# A nanobody against ribonuclease VapC

Target, the bacterial ribonuclease VapC: MILIDTSAWVEFLRDTGSPACIRVDASLDGDIATCHPVRMEVLAGARSDRHLRRLRGLLARATTLDTLASDSEDAASLYRTCRQHGETVRKLIDCLIGAHAIRAGVPVLHADADFDVLARHTALTVDGR

Starting binder, a 120-residue nanobody: QVQLVESGGGLVQAGGSLRLSCAASGFTSILLFMGWYRQAPGKQRELVAAIYFGGDTEYADFVEGRFTISRGNAKNTVYLQMNSLSVEDTAVYYCATTRRLLEDVEPTYWGQGTQVTVSS

The two are predicted to dock like this:
């Protein structure tokens, strides 16, 4: 099972032909996960009720990882751990997504360097490594 | 190679029924959107019905409950059941899809179409 980050979803939805786009396309028939932070970011991009319906249909393929109260504290710890090693995760929401992935024991499929930073300094794993 | 193939068109008397089929091939994954469109002579192409992966459906107002879109058991296959047909339903019917779900854009992949002719 893999957690698909918002950055990888955007590559797929734009049909960019990037490595993340190709990897998302290959993963859709398999065992995929989402979480509420990713769901929020994807659905917030809807421009119409029809567009929202399409995005909901996309996310319905994924198993939703529930958010626990511990996830926000774990996200803060992930951020601080990276900073202690001299690297900054640019978006705190990426730490929250990372906390979901670590707790679930699943790799993250992404197109955002924040997850590479997390993978260097935490238990987070990235898809394709 | 991406391909959409429609079938099931033909000649039918008013009040009759037809079932259209579309099979999409050359896509790596299940398509998250598939739609039926039609074009009558001298008119612009218009949405008839759409189905989304989650099972949500959408119909044009002129359908008035007469048509039903559904997914088949085969991957990337859809049907359009057309009941209570009238002469105004005479058109070429197209199957269409897109991968560009980030924006609300027109379909980018189209079939060649199947003719539906309703006689009075």
């Amino acid at each position: 099972m893999i957690l698909i980050d918002t950055s990888a979803w955007v590559e797929f939805l734009r049909d960019t032909g990037s490595p993340a786009c190709i990897r998302v396309d290959a993963s859709l028939d398999g065992d995929i996960a989402t979480c509420h932070p990713v769901r929020m970011e994807v659905l917030a991009g809807a421009r119409s009720d029809r567009h929202l319906r399409r995005l909901r249909g996309l996310l319905a393929r994924a198993t939703t990882l529930d958010t626990l109260a511990s996830d926000s504290e774990d996200a803060a710890s992930l951020y601080r751990t990276c900073r202690q090693h001299g690297e900054t995760v640019r978006k705190l929401i990426d730490c929250l997504i990372g906390a979901h992935a670590i707790r679930a024991g699943v790799p993250v499929l992404h197109a955002d360097a924040d997850f590479d930073v997390l993978a260097r300094h935490t238990a987070l794993t990235v898809d394709g490594r | 190679q991406v391909q959409l193939v429609e079938s099931g068109g033909g000649l039918v008397q008013a009040g009759g029924s037809l079932r259209l089929s579309c099979a999409a091939s050359g896509f790596t994954s299940i398509l998250l959107f598939m739609g039926w469109y039609r074009q009558a002579p001298g008119k612009q192409r218009e949405l008839v019905a759409a189905i989304y992966f989650g099972g949500d459906t959408e119909y044009a107002d002129f359908v008035e409950g007469r048509f039903t879109i559904s997914r088949g058991n085969a991957k990337n296959t859809v049907y359009l059941q057309m009941n209570s047909l009238s002469v105004e339903d005479t058109a070429v019917y197209y199957c269409a899809t897109t991968r560009r779900l980030l924006e609300d854009v027109e379909p980018t992949y189209w079939g060649q179409g199947t003719q539906v002719t309703v006689s009075s």

The site was mostly helical. It combined the target's hydrophobic Phe12, Leu13, Leu28 and Leu58 with its acidic Asp15, Asp25 and Asp29 and basic Arg50, Arg53, Arg54 and Arg61. Numbering is sequential along each chain and follows no antibody scheme. All structures and binding effects here are model predictions, not experimental findings.

Each variant was made from the working design, the best one so far.

## CDR2 and the arginine-rich helix

In the F53W, G54S variant, predicted recognition of the target was about the same. Binder Phe53 had rested on target Arg61, and the larger tryptophan also reached target Leu28, Ile32 and Leu58. Binder Ser54 hydrogen-bonded to the backbone of target Gly57. Polar contacts lost elsewhere may have offset these gains, and neither change was kept.

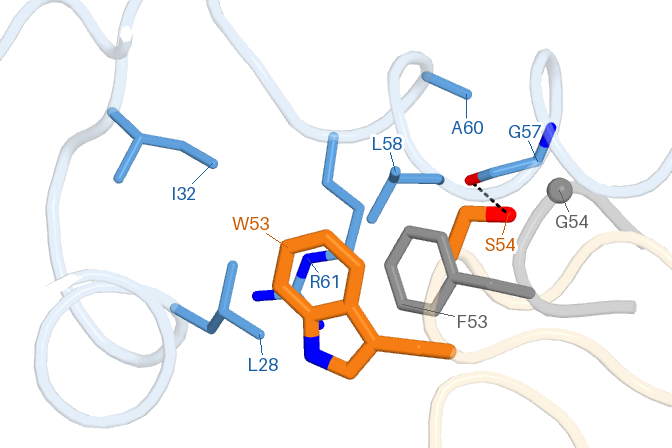
F53W and G54S near target Leu28, Gly57 and Arg61, with old side chains gray, new ones orange and target residues blue. Here and below, any dashes link polar atoms that lie close in one sampled model; the text counts only contacts that most of the models share.

The F53Q, D56Q, E58R, E103S variant, modelled with the target, was seemingly a weaker binder and was dropped. It could not be placed reliably, so contacts offered no explanation. Removing three acids and adding an arginine plausibly suited this basic surface poorly.

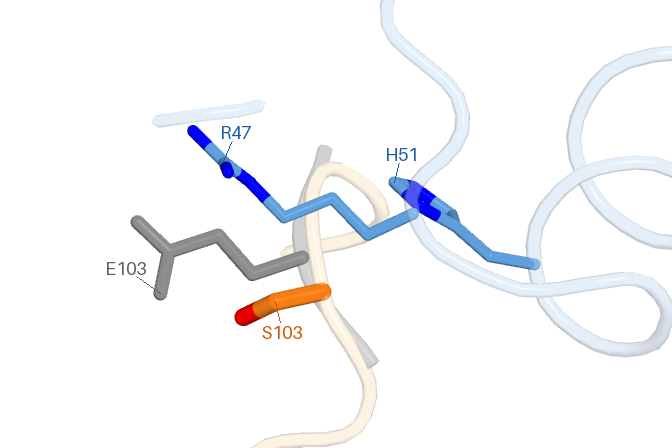
E103S with target Arg47 and His51.

The Y52F, D56V variant gained a great deal of predicted affinity and became the working design. Without its hydroxyl, the binder's ring at 52 stayed on target Arg54 but left Arg53. Binder Val56 lay against that Arg53, which the aspartate had only grazed, and binder Glu58 gained a salt bridge to target Arg54. Nonpolar groups may suit the arginines' hydrocarbon stems, though neither change was tested alone.

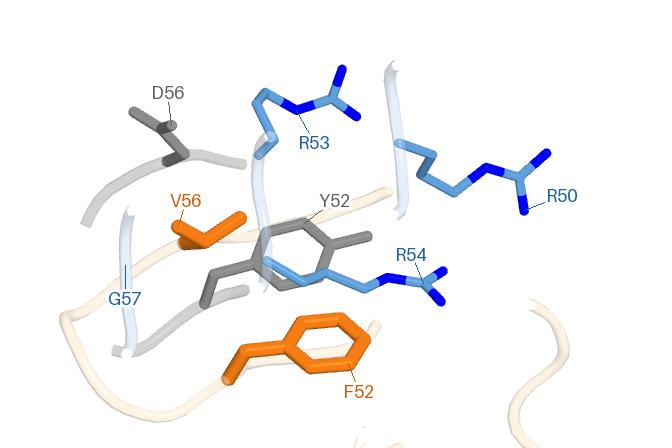
Y52F and D56V with target Arg53 and Arg54.

## The acidic patch and the loops around it

The S29R, F53Y, L102D variant was expected to bind far more tightly, and all three changes were carried forward. Binder Arg29 replaced serine's hydrogen bond to target Asp25 with salt bridges to Asp15 and Asp25. Binder Tyr53 kept phenylalanine's packing and added hydrogen bonds to the target's Asp29, Arg61 and Leu28 backbone. Binder Asp102 lost leucine's backbone bond to target Arg54. Their separate contributions were unresolved.

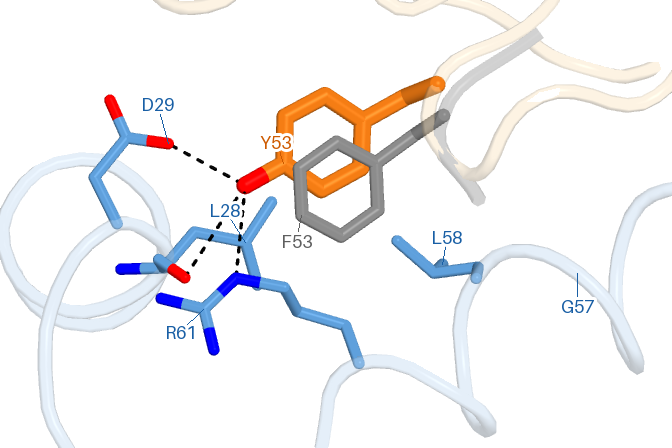
F53Y with target Leu28, Asp29, Leu58 and Arg61.

For F33M, T98S, E103D and V105I, the predicted interface was likely better, and this variant became the working design. Binder Asp103 kept glutamate's hydrogen bond to target Ser48 and formed salt bridges with target Arg50 and Arg54. The shorter acid may have placed its charge better. The other three positions made no lasting target contact, but could have acted indirectly.

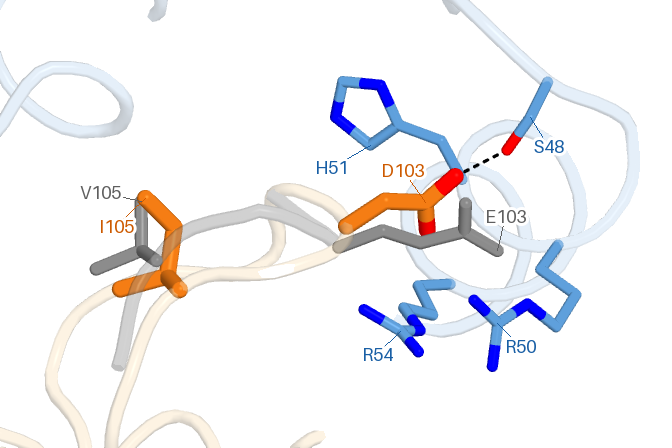
E103D and V105I with target Ser48, Arg50 and Arg54.

In the G54A, D102Y variant, predicted recognition was far poorer, and the pair was rejected. Alanine settled against target Gly57 and Arg61, which glycine had hardly reached, and tyrosine added packing on target Arg14, Arg47 and His51. Binder Arg100 lost its hydrogen bond to the target's Leu13 backbone, but the contacts did not explain so large a decline.

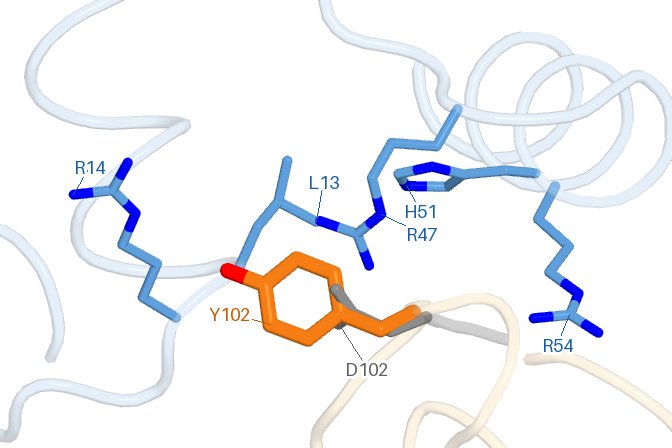
D102Y with target Arg14, Arg47 and His51.

## The hydrophobic patch and its polar borders

The I30L, L32Y variant lost much predicted affinity and was set aside. Binder Leu30 kept the backbone bond to target Asp25 but gave up isoleucine's packing on Asp25 and Leu28, suggesting that side-chain shape mattered. Binder Tyr32, like leucine, met only target Phe12, and binder Tyr53 lost its bond to target Asp29.

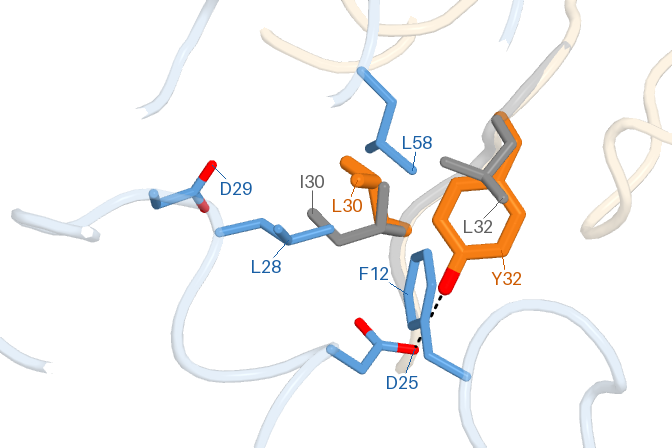
I30L and L32Y with target Phe12, Asp25 and Leu28.

The F52E, R100N variant was expected to bind far less tightly and was not kept. Binder Glu52 touched target Gly57, whereas the ring had covered target Arg54. Binder Asn100 lost arginine's hold on the target's Leu13 backbone and Arg14, probably for lack of reach.

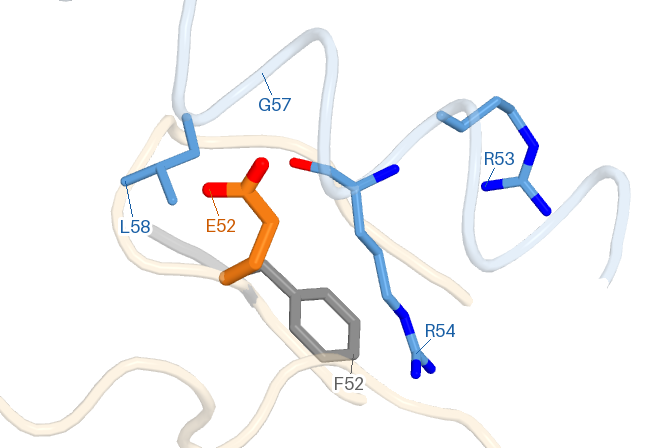
F52E with target Arg54 and Gly57.

For R29S, D104P and T108D, the computed interface was about equal to that of the working design, which stayed in place. Binder Ser29 made a hydrogen bond to target Asp25 instead of arginine's salt bridges, suggesting that these were dispensable. Binder positions 104 and 108 had no persistent target contact before or after.

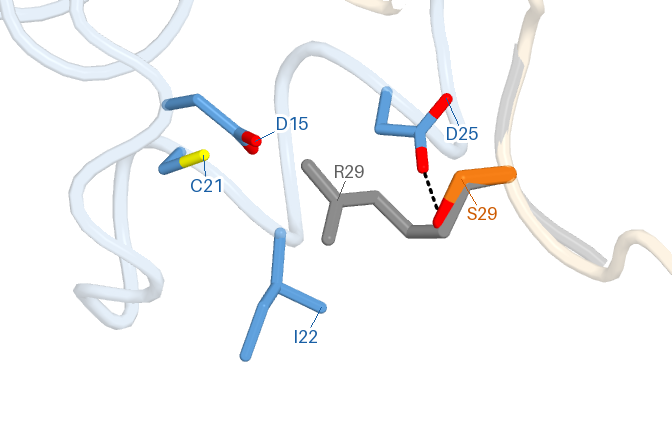
R29S with target Asp15, Ile22 and Asp25.

The L32W, G54Y, E58Q, D103Q variant appeared a much weaker binder in the model and was discarded. The glutamines retained hydrogen bonds but could not replace the acids' salt bridges to target Arg50 and Arg54. Binder Tyr54 leaned on target Arg61. Binder Trp32 spread from target Phe12 onto Asp25 and Leu28, while binder Ile30 lost both, perhaps crowded out.

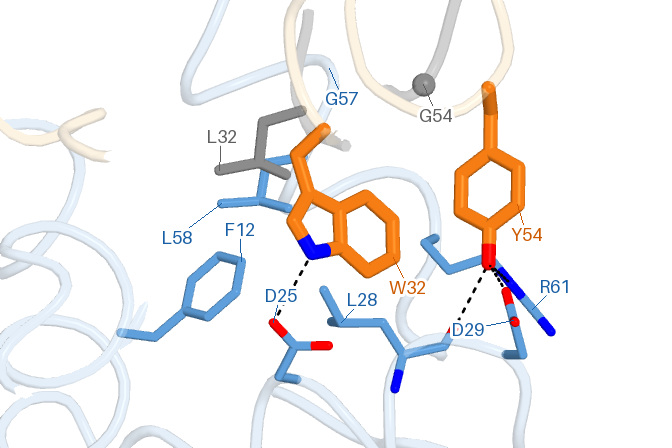
L32W and G54Y with target Phe12, Asp25, Leu28 and Arg61.

## CDR2 and CDR3 across the site

The Y53F, L101F variant lost predicted affinity and was dropped. Binder Phe53 preserved the ring packing but, lacking a hydroxyl, lost the bonds to target Asp29 and the Leu28 backbone. Binder Phe101 added target Leu13 and Leu55 to leucine's contacts, while binder Arg100 let go of target Leu13 and Arg14. Extra packing apparently did not make up for these losses.

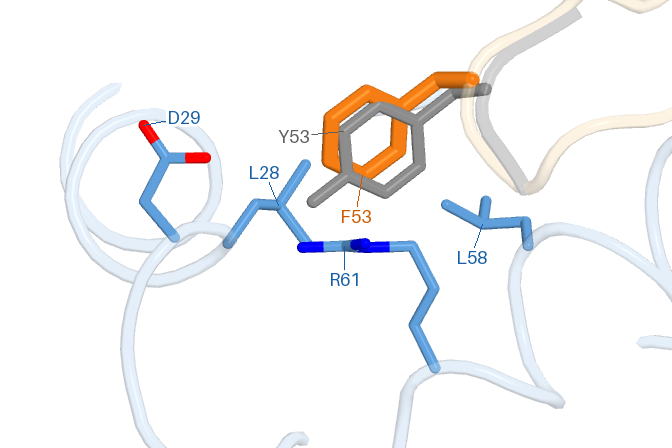
Y53F with target Leu28 and Asp29.

The R100Y, L101F variant was expected to bind less tightly, leaving the working design unchanged. Binder Tyr100 lay on target Asp15, abandoning arginine's contacts with target Leu13 and Arg14. Binder Phe101 again reached target Leu55. Either change could have been responsible.

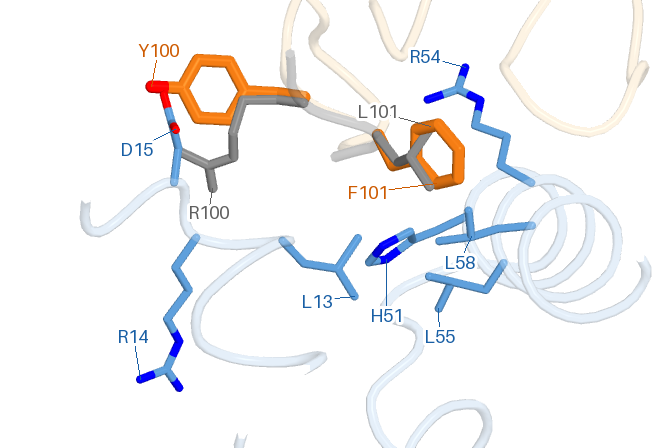
R100Y and L101F with target Arg14, Asp15 and Leu55.

For E58L and R100S, the predicted interface was likely far worse, and neither was retained. Binder Leu58 had no charge to continue the salt bridge with target Arg54, and the short Ser100 made none of arginine's contacts. Polar links from two loops disappeared together, which may explain the large effect.

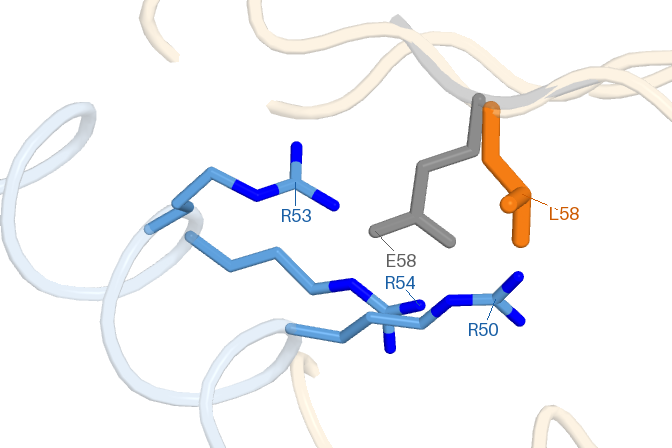
E58L with target Arg50 and Arg54.

In the Y53L, G54M, E58Y, R100Y variant, computed recognition was much poorer, and the set was rejected. Binder Leu53 kept only target Leu58 among tyrosine's partners, and binder Tyr58 lost the salt bridge. Binder Tyr100 still touched target Arg14 but no longer bonded to Leu13. New packing of binder Met54 on target Arg61 seemingly could not compensate.

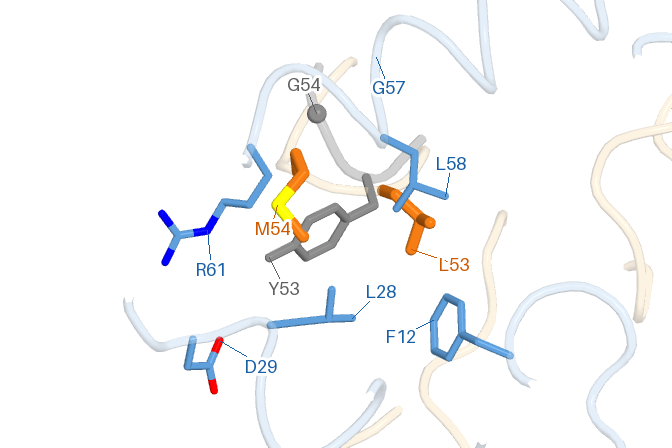
Y53L and G54M with target Leu28, Leu58 and Arg61.

## CDR1 and CDR3

The R29S, D102L, D103E, E106R variant, as modelled, seemed a far weaker binder and was not adopted. Binder Ser29 again gave up arginine's salt bridges, Leu102 kept its backbone bond, and position 106 still had no steady partner. Binder Glu103 lost aspartate's salt bridges and its hydrogen bond to target Ser48. That loss, with a less negative loop near the target's arginines, was a plausible cause.

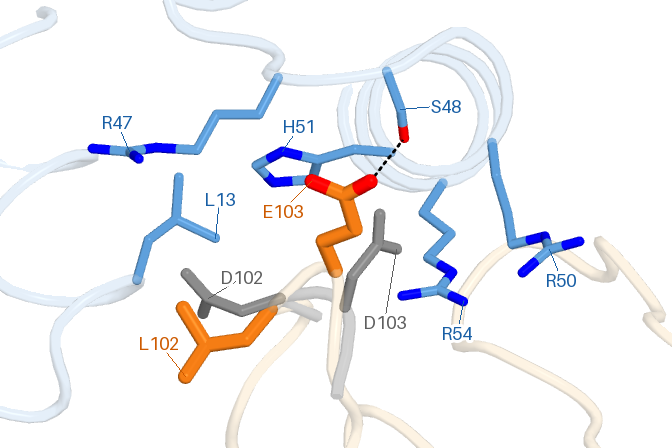
D102L and D103E with target Ser48, Arg50 and Arg54.

The R29S, I105V variant roughly kept its predicted affinity and did not displace the working design. Binder Ser29 hydrogen-bonded to target Asp25, and binder Arg99 picked up a salt bridge to that acid, possibly standing in for Arg29. Neither residue at binder position 105 engaged the target consistently.

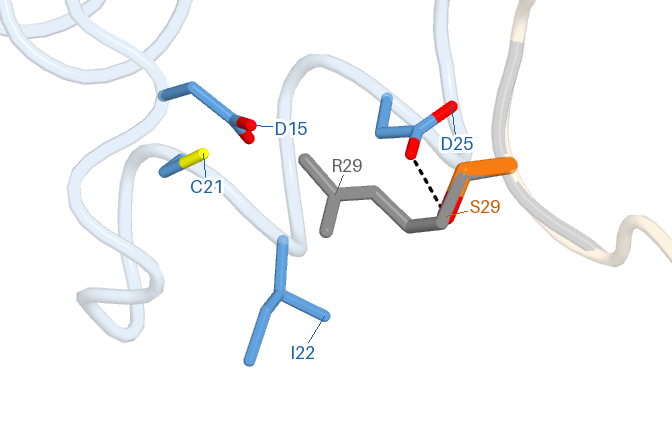
R29S with target Asp15 and Asp25.

The I30F, L32F, R100N variant was expected to bind much less tightly and was discarded. Binder Phe30 newly reached target Phe12, and binder Phe32 added target Leu13 and Leu58. However, binder Asn100 lost arginine's contacts, Tyr53 its bond to target Asp29, and Leu101 its packing on target Leu58. The rings may have disturbed their neighbours.

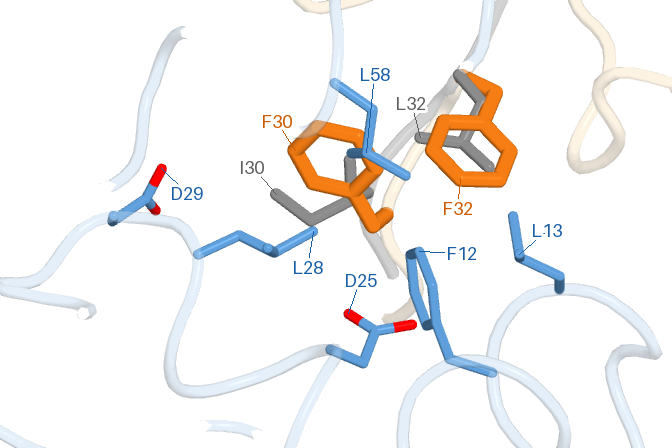
I30F and L32F with target Phe12, Leu13, Leu28 and Leu58.

For I30H, G54T and D103Q, the modelled interface was likely worse, and the working design stood. Binder His30 added hydrogen bonds to target Asp25 and Asp29, and binder Thr54 gained packing on target Gly57 and Leu58. Binder Gln103 only brushed target Arg54, so losing aspartate's salt bridges may have outweighed those gains.

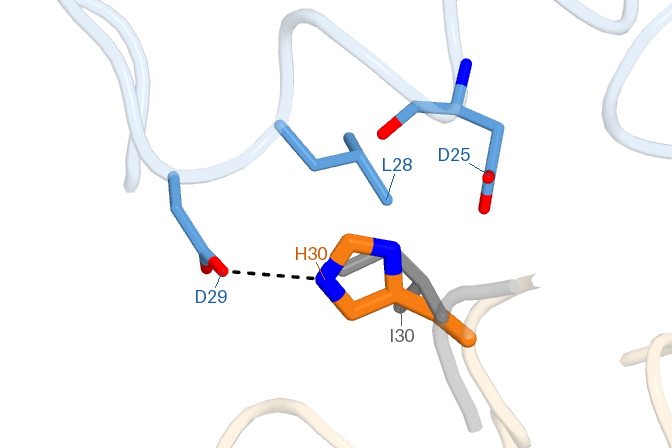
I30H with target Asp25, Leu28 and Asp29.

## The whole interface

The best design carried S29R, F33M, Y52F, F53Y, D56V, T98S, L102D, E103D and V105I. It was predicted to bind far better than the start, with a confidently modelled interface.

Final sequence: QVQLVESGGGLVQAGGSLRLSCAASGFTRILLMMGWYRQAPGKQRELVAAIFYGGVTEYADFVEGRFTISRGNAKNTVYLQMNSLSVEDTAVYYCATSRRLDDDIEPTYWGQGTQVTVSS

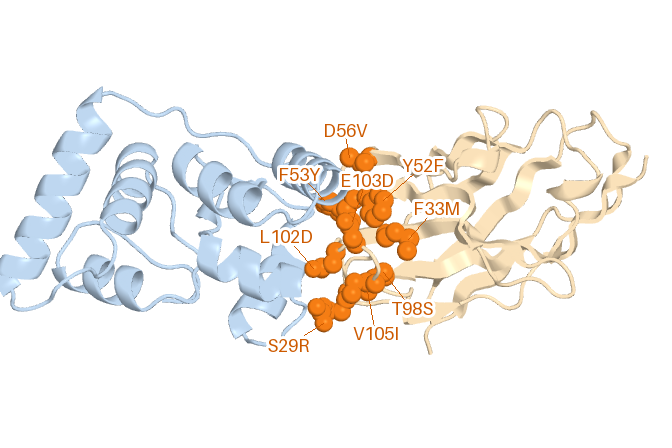
The final complex, with the target pale blue, the binder pale orange and side chains that differ from the start as orange spheres.

Because changes came in groups, the preferences at single positions remained inferences. Facing the target's Arg50, Arg53 and Arg54, the predictions favored acids to pair with the charges and nonpolar groups to lie alongside: binder Glu58, the short Asp103, Phe52 and Val56. They favored tyrosine at binder position 53, combining ring packing with hydrogen bonds to target Leu28 and Asp29, and a long Arg100 reaching target Leu13 and Arg14.

On the hydrophobic patch, the predictions favored the binder's aliphatic Ile30, Leu32 and Leu101, while position 29 accepted arginine or serine. They argued against aromatic rings at binder positions 30, 32 and 101, against replacing Gly54 with anything tried except serine, and against giving up Glu58, Arg100 or Asp103, even where packing was gained elsewhere.